# Designing a minibinder for a Paenibacillus DUF4259 protein

The surface this binder covers is a stretch of helices and loops rich in acidic side chains, with aromatic and aliphatic ones among them. It belongs to a DUF4259 domain-containing protein from Paenibacillus.

Target sequence: MGAWETGVFDNDGAGDFLIIVERDYSAIVNQIEYVETTWSEDEYMEVDEGSCILAAGELILEAYGVHPVQRLSEKVDLTAVKSQITLELLQKVIGLIQIALNMDNSDRSEVYELWAEADPEDFAKWKQTGQAILHQLEQLSVGA

Starting binder, 63 residues: PPLSRKERSELIMAEARRVLKEIVAILKADPGDAEAQRRRNEHFNSPHGSVYKIRFYILWKRQ

Modelled complex:
């Protein structure tokens, strides 16, 4: 990933996540639980973990047909991914994305801190993209 | 005691700010500067490469 943009798949953490899930759709569960465990142990979310959890949120929305499939995720077996998603897992992703987006202003998200130093327009685009994912996942959890 | 993840991140972020401010200035003035390219790539390929890549992008887009 040499190109840097505000999209949730436009980074190394998301790219690594997509490769893992493309090869083994059930690894989405292990990836989410790894981010959760690291957060619970250290109370700090590093950039690759935040990027991973945002990418997982987007991929879940694509698997449920809420978002169109993107070029970077087109090789993922979304039907198989959907079979892995429980309400419990969805609630974990929601909570972890709130941390990645610094929703409680605790300053515990490296990815947020990096983007907060970008030009205001790019920061707003990155944040709006993440917030849209969060809100749509919350809607899924209520409808489940 | 070992550094917390947050403390380590703060050190890496501070280093990235200093190093990439210099590298970006050189590469904006001369994109073909081989030593600046080598230094950039060394940081991009480091264990904390993702921090360096995002910081580089942010600085590159300025001005």
């Amino acid at each position: 990933m040499g190109a840097w943009e505000t999209g949730v798949f436009d980074n190394d953490g998301a790219g690594d996540f997509l490769i893992i899930v493309e090869r083994d759709y059930s690894a989405i569960v292990n990836q989410i639980e790894y981010v959760e465990t690291t957060w619970s142990e250290d109370e700090y979310m590093e950039v690759d973990e935040g990027s991973c959890i945002l990418a997982a949120g987007e991929l879940i929305l694509e698997a449920y047909g809420v978002h169109p499939v993107q070029r970077l995720s087109e090789k993922v077996d979304l039907t198989a991914v959907k079979s892995q998603i429980t309400l419990e897992l969805l609630q974990k992703v929601i909570g972890l994305i709130q941390i990645a987006l610094n929703m409680d202003n605790s300053d515990r998200s490296e990815v947020y801190e990096l983007w907060a130093e970008a030009d205001p327009e790019d920061f707003a685009k990155w944040k709006q993209t993440g917030q849209a994912i969060l809100h749509q996942l919350e809607q899924l959890s209520v409808g489940a | 005691p070992p550094l917390s993840r947050k403390e380590r991140s703060e050190l890496i972020m501070a280093e990235a700010r200093r190093v990439l401010k210099e590298i970006v200035a050189i590469l904006k003035a001369d994109p073909g500067d081989a030593e600046a390219q080598r230094r950039r790539n060394e940081h991009f390929n480091s264990p904390h490469g993702s921090v360096y890549k995002i910081r580089f992008y942010i600085l590159w887009k300025r001005q």

The binder's helix 1 lies along target Y44, E46 and E110 to E117, while helix 3 reaches target D12, D48, L114, W115 and D122. All structures and binding outcomes here are computed predictions, with no experiment behind them.

Each candidate carries substitutions in the binder and is compared with the current lead, initially the starting design.

## 1. Position 5

Is a gain, a loss or no change in binding predicted from R to N at position 5?

Result: A large predicted loss.

In helix 1, binder R5 forms salt bridges with target D42, E46 and E49 and hydrogen-bonds to the Y44 backbone. The short, neutral N5 only rests against D42 and Y44. Lost charge pairing and a smaller contact surface could both contribute.

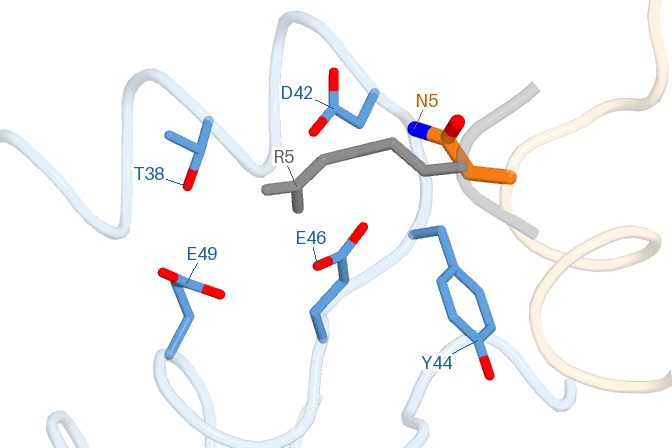
R to N at position 5 beside target D42, Y44, E46 and E49, with the old side chain gray, the new one orange and target residues blue. The close-ups each come from a single predicted structure, whose polar contacts are dashed; only those that persist from model to model count as bonds in the text.

## 2. Position 54

What is the predicted effect on binding of I to R at position 54?

Result: Negative, and strongly so.

Binder I54, in helix 3, sits against target W4, L114 and W115. With arginine there, the binder cannot be placed reliably. A charge is probably unwelcome on this hydrophobic patch, however acidic the surroundings.

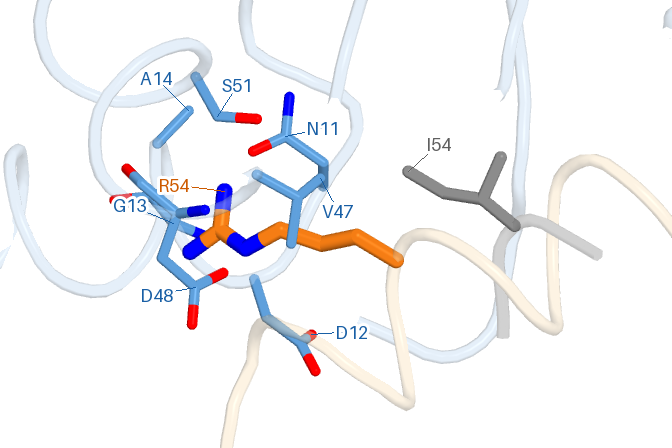
I to R at position 54, overlaid on the lead's pose, near target D12, V47, D48 and S51.

## 3. Positions 9, 50 and 53

True or false: with S to R at position 9, S to Q at 50 and K to R at 53, predicted binding stays about the same?

Result: False; it is predicted to be far weaker.

Binder R9 trades serine's hydrogen bonds to target Y44 and E110 for salt bridges with E46 and E110. Binder Q50 hydrogen-bonds to target S51 instead of D48. Binder R53 keeps the salt bridge to target D12 but loses a backbone hydrogen bond to W4, and binder R5 loses its bond to the Y44 backbone. The larger side chains may disturb the fit, though none can be singled out.

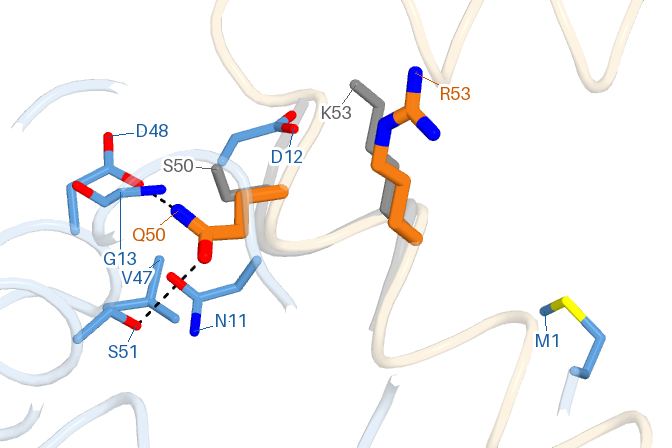
S to Q at position 50 and K to R at 53, near target D12, V47, D48 and S51.

## 4. Position 55

Does R to M at position 55 gain or lose predicted affinity?

Result: It gains predicted affinity and becomes the current lead.

Binder R55, in helix 3, forms a salt bridge with target E117, whereas M55 only grazes L114 and E117. These contacts do not explain the gain. An uncharged side chain may simply sit more comfortably beside the hydrophobic patch.

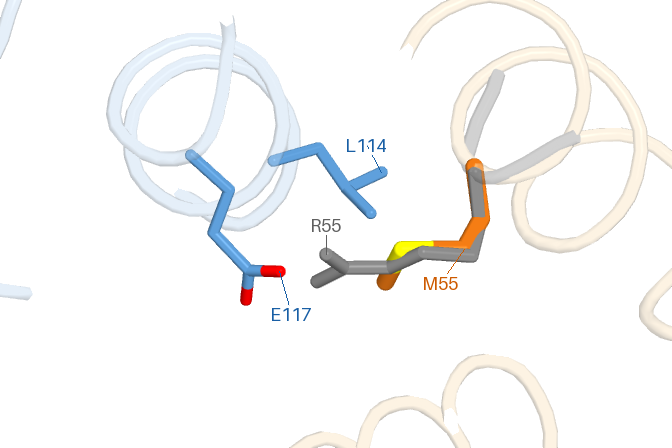
R to M at position 55, beside target L114 and E117.

## 5. Position 62

Is R to A at position 62 likely to hurt the interaction?

Result: No, predicted binding stays about the same, and the lead keeps R62.

Near the end of helix 3, binder R62 hydrogen-bonds to the backbone of target E117. Alanine gives this up and just brushes D119, suggesting that this peripheral bond contributes little.

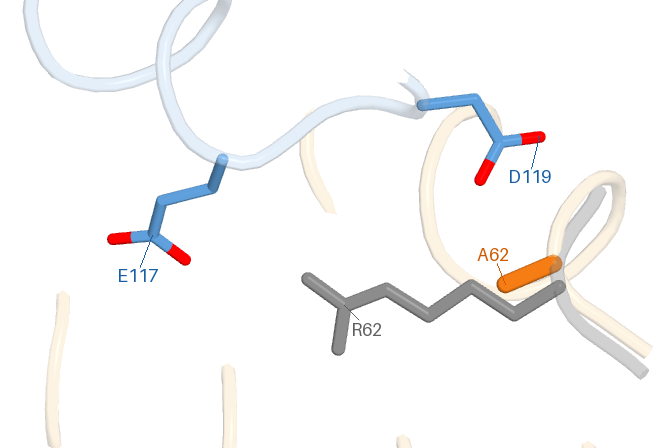
R to A at position 62, near target E117 and D119.

## 6. Positions 6, 17 and 51

Should we expect a gain, a loss or no change from K to V at position 6, R to Y at 17 and V to F at 51?

Result: A large loss in predicted binding.

In the lead, binder K6 lies against target Y44 and hydrogen-bonds to the D107 backbone, binder R17 pairs with target E117, and binder V51 touches target L114. The candidate has no dependable modelled arrangement, so its contacts cannot be read, and any of the substitutions could be responsible.

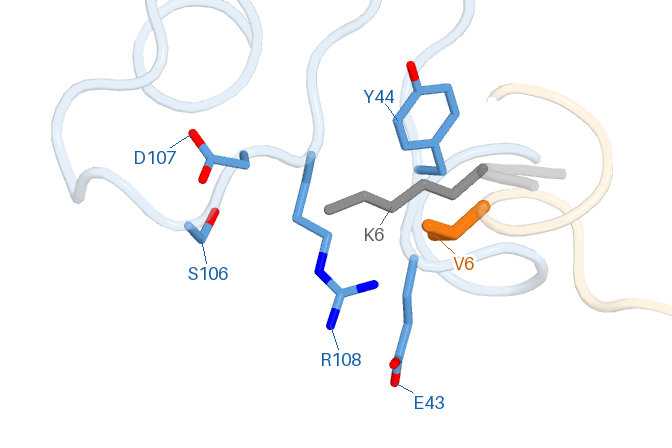
K to V at position 6, near target Y44, D107 and R108.

## 7. Position 57

What is the predicted effect of Y to F at position 57?

Result: Neutral, so the lead stays as it is.

Binder Y57, in helix 3, meets target W4 and W115. Phenylalanine preserves those contacts and also touches E5. The ring appears sufficient without its hydroxyl.

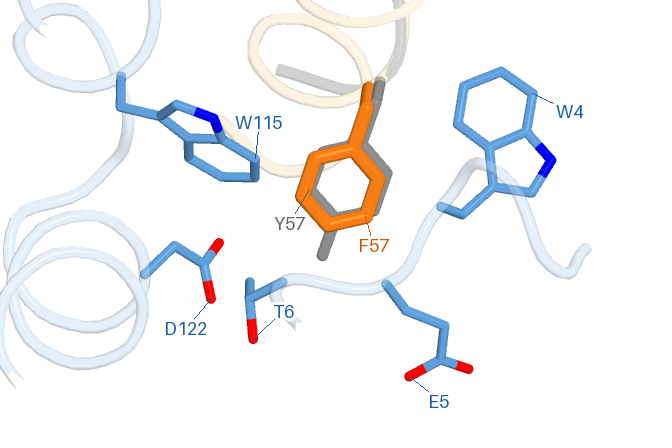
Y to F at position 57, beside target W4, E5 and W115.

## 8. Position 6

The claim is that K to I at position 6 leaves predicted binding about equal to the current lead's. True or false?

Result: False; the candidate is predicted to bind far worse.

Isoleucine cannot reproduce the side-chain hydrogen bonding of binder K6, which reaches the target D107 backbone, and the complex no longer models convincingly. Lysine's long, charged side chain seems valuable despite the like charge of target R108 nearby.

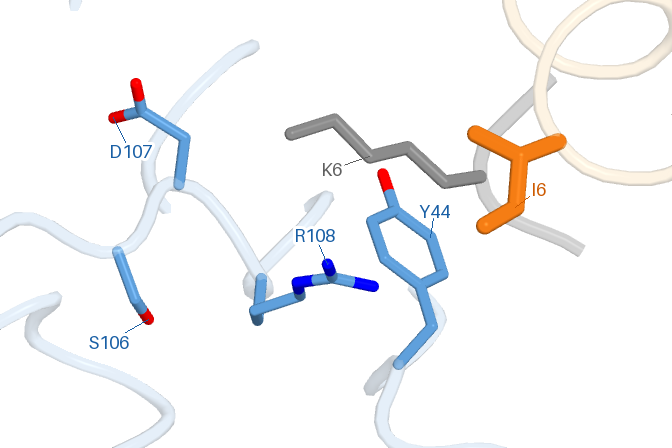
K to I at position 6, overlaid on the lead's pose, near target Y44, D107 and R108.

## 9. Positions 5, 53 and 57

Does predicted affinity rise or fall with R to L at position 5, K to R at 53 and Y to N at 57?

Result: Predicted affinity falls.

Binder L5 touches target D42 and Y44 without arginine's salt bridges. Binder R53 still pairs with target D12 but leaves M1, and binder N57 contacts target A3 and W4 while losing W115. Both helices give something up, so the cost cannot be assigned to one substitution.

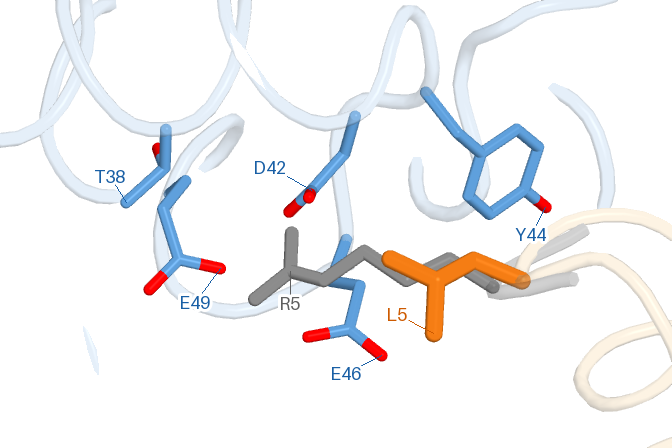
R to L at position 5, beside target D42, Y44, E46 and E49.

## 10. Positions 5, 9 and 17

Would R to L at position 5, S to L at 9 and R to N at 17 be likely to harm binding?

Result: Yes, the predicted harm is large.

Binder L5 again lacks the salt bridges. Binder L9 leans on target Y44 and E46 but cannot make serine's hydrogen bonds, and binder N17 loses the link to target E117. Stripping so much polar chemistry from helix 1 plausibly suits this acidic surface poorly.

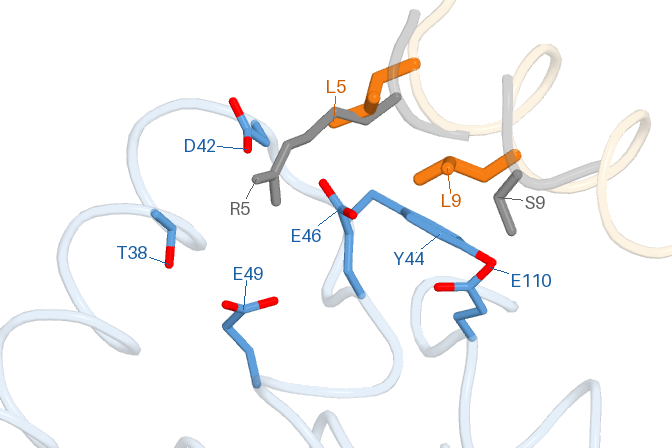
R to L at position 5 and S to L at 9, near target D42, Y44, E46 and E110.

## 11. Positions 6, 9 and 53

Gain, loss or no change: what is predicted for K to L at position 6, S to V at 9 and K to Q at 53?

Result: A large predicted loss.

Binder L6 and V9 still touch target Y44, but their hydrogen bonds to D107, Y44 and E110 are gone. Binder Q53 replaces the salt bridge to target D12 with a hydrogen bond. Nonpolar contact apparently fails to compensate, though the individual costs are unknown.

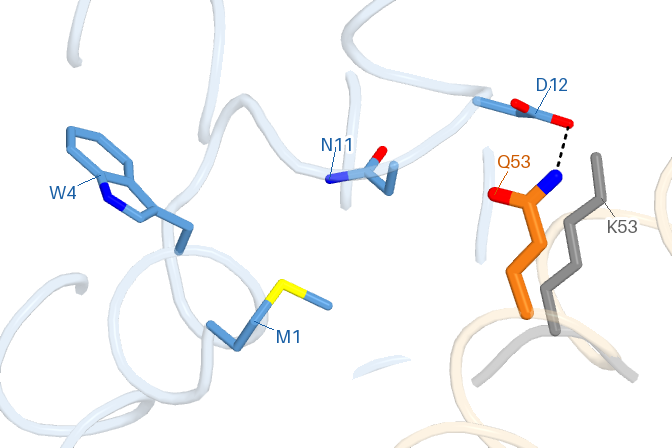
K to Q at position 53, near target M1, W4 and D12.

## 12. Position 5

How is R to Y at position 5 expected to affect binding?

Result: Neutral; the lead retains R5.

Binder Y5 lies against target D42 and Y44 with none of arginine's salt bridges, so those are not indispensable in the predictions. Asparagine touches the same residues yet fares far worse, albeit in the starting design. The contacts do not explain the difference, but a broad ring may cover this surface better.

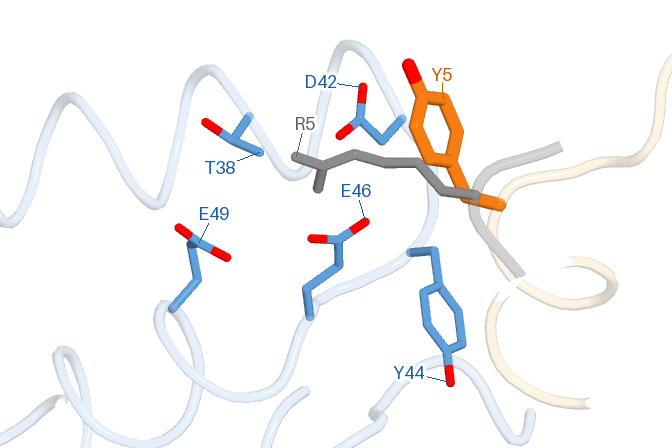
R to Y at position 5, beside target D42, Y44, E46 and E49.

## 13. Positions 44, 53 and 62

True or false: a candidate with F to L at position 44, K to N at 53 and R to D at 62 is predicted to match the current lead?

Result: False; its predicted binding is weaker.

Binder position 44, in helix 2, loses a faint contact with target M1. Binder N53 touches target G2 and hydrogen-bonds to D12 in place of the salt bridge, while binder D62 lets go of target E117. Removing positive charge and adding an acid may be unfavorable here, but the effects cannot be separated.

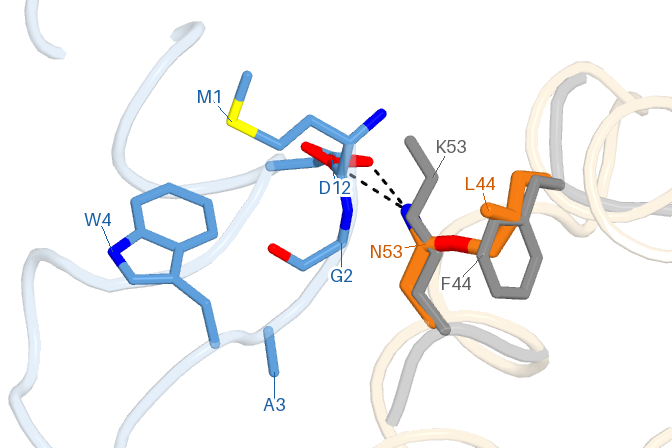
K to N at position 53 and F to L at 44, near target M1, G2 and D12.

## 14. Positions 9, 44 and 53

Is predicted affinity gained or lost with S to Y at position 9, F to M at 44 and K to N at 53?

Result: Much predicted affinity is lost.

Binder Y9 spreads over target Y44, E46 and E110, hydrogen-bonding to E46 instead of serine's partners. Binder M44 makes no lasting contact, and binder N53 again only hydrogen-bonds to target D12. Every candidate replacing S9 fares far worse, which suggests a preference for serine, although each carries other substitutions too.

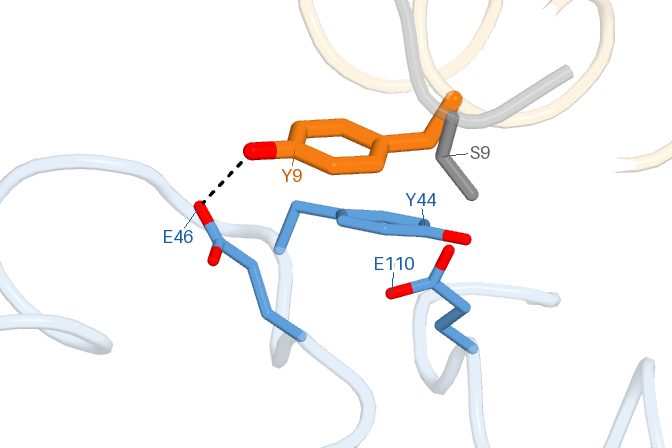
S to Y at position 9, beside target Y44, E46 and E110.

## 15. Position 54

Is I to F at position 54 likely to weaken the interaction?

Result: No, predicted binding is about unchanged, and I54 stays.

Binder F54 keeps target L114 and W115 and extends to A3, V47 and V111. Binder I58 gains contact with target L114 and E117, while binder V51 loses L114. The patch seems to accept a larger hydrophobic group, with contacts redistributed for no net benefit.

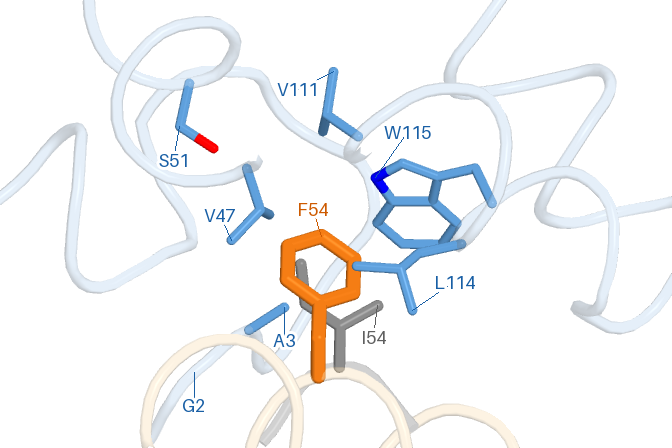
I to F at position 54, among target A3, V47, V111, L114 and W115.

## 16. Positions 13, 43 and 62

Is a gain, a loss or no change predicted from M to K at position 13, H to K at 43 and R to Q at 62?

Result: A predicted gain; the current lead takes on all three substitutions.

In helix 1, binder K13 preserves methionine's contact with target L114 and adds a salt bridge to E113. Binder position 43 has no consistent target partner before or after, and binder Q62 keeps the hydrogen bond to the target E117 backbone. The new salt bridge is a plausible contributor, but no candidate tests it alone.

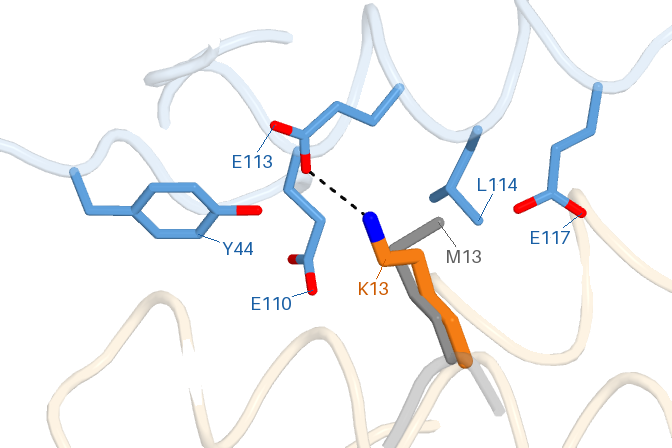
M to K at position 13, near target E110, E113, L114 and E117.

## 17. Position 6

What is the predicted effect on binding of K to V at position 6?

Result: Negative; the lead keeps K6.

In this lead, binder K6 forms a salt bridge with target E113 as well as its hydrogen bond to the D107 backbone. Valine retains only the contact with target Y44. As with isoleucine, a branched nonpolar side chain seems a poor substitute.

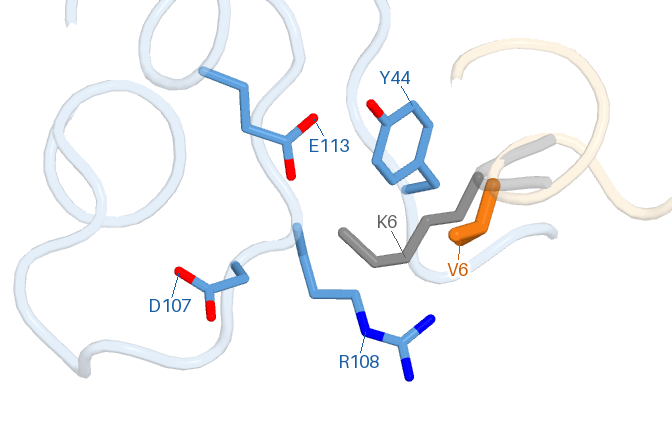
K to V at position 6, near target Y44, D107, R108 and E113.

## What this target wants from a binder

The best design comes from candidate 16 and carries K13, K43, M55 and Q62. It is predicted to bind better than the start, with a confidently modelled interface.

Final binder: PPLSRKERSELIKAEARRVLKEIVAILKADPGDAEAQRRRNEKFNSPHGSVYKIMFYILWKQQ

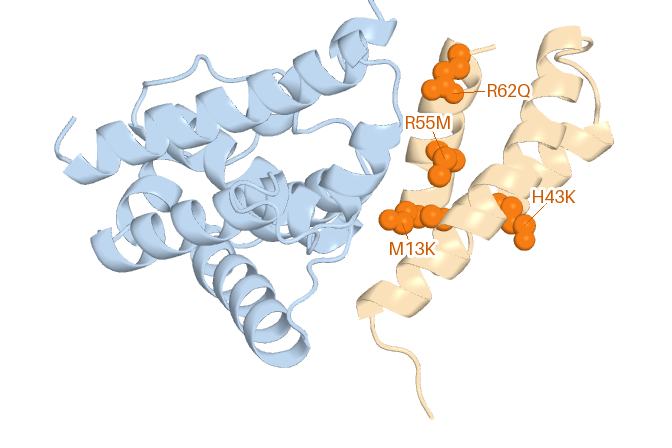
The final complex, with the target pale blue, the binder pale orange and side chains that differ from the start as orange spheres.

On helix 1, the predictions favor lysine at position 6, reaching target D107 and E113, and arginine or tyrosine at position 5, against target D42 and Y44. They also lean toward binder S9 for target Y44 and E110, binder K13 for E113 and binder R17 for E117, though these are tested only in combinations.

On helix 3, they favor a hydrophobic side chain at position 54 and accept either tyrosine or phenylalanine at 57, covering target L114 and W115. Methionine is preferred to arginine at 55, and position 62 tolerates alanine. Binder K53 is worth keeping opposite target D12, again on evidence from combinations.

The predictions argue against asparagine at binder position 5, branched nonpolar residues at 6, arginine at 54 and, less certainly, anything larger than serine at 9. Positive charge is favored where it can reach a suitable partner, while the hydrophobic patch is best met with nonpolar side chains.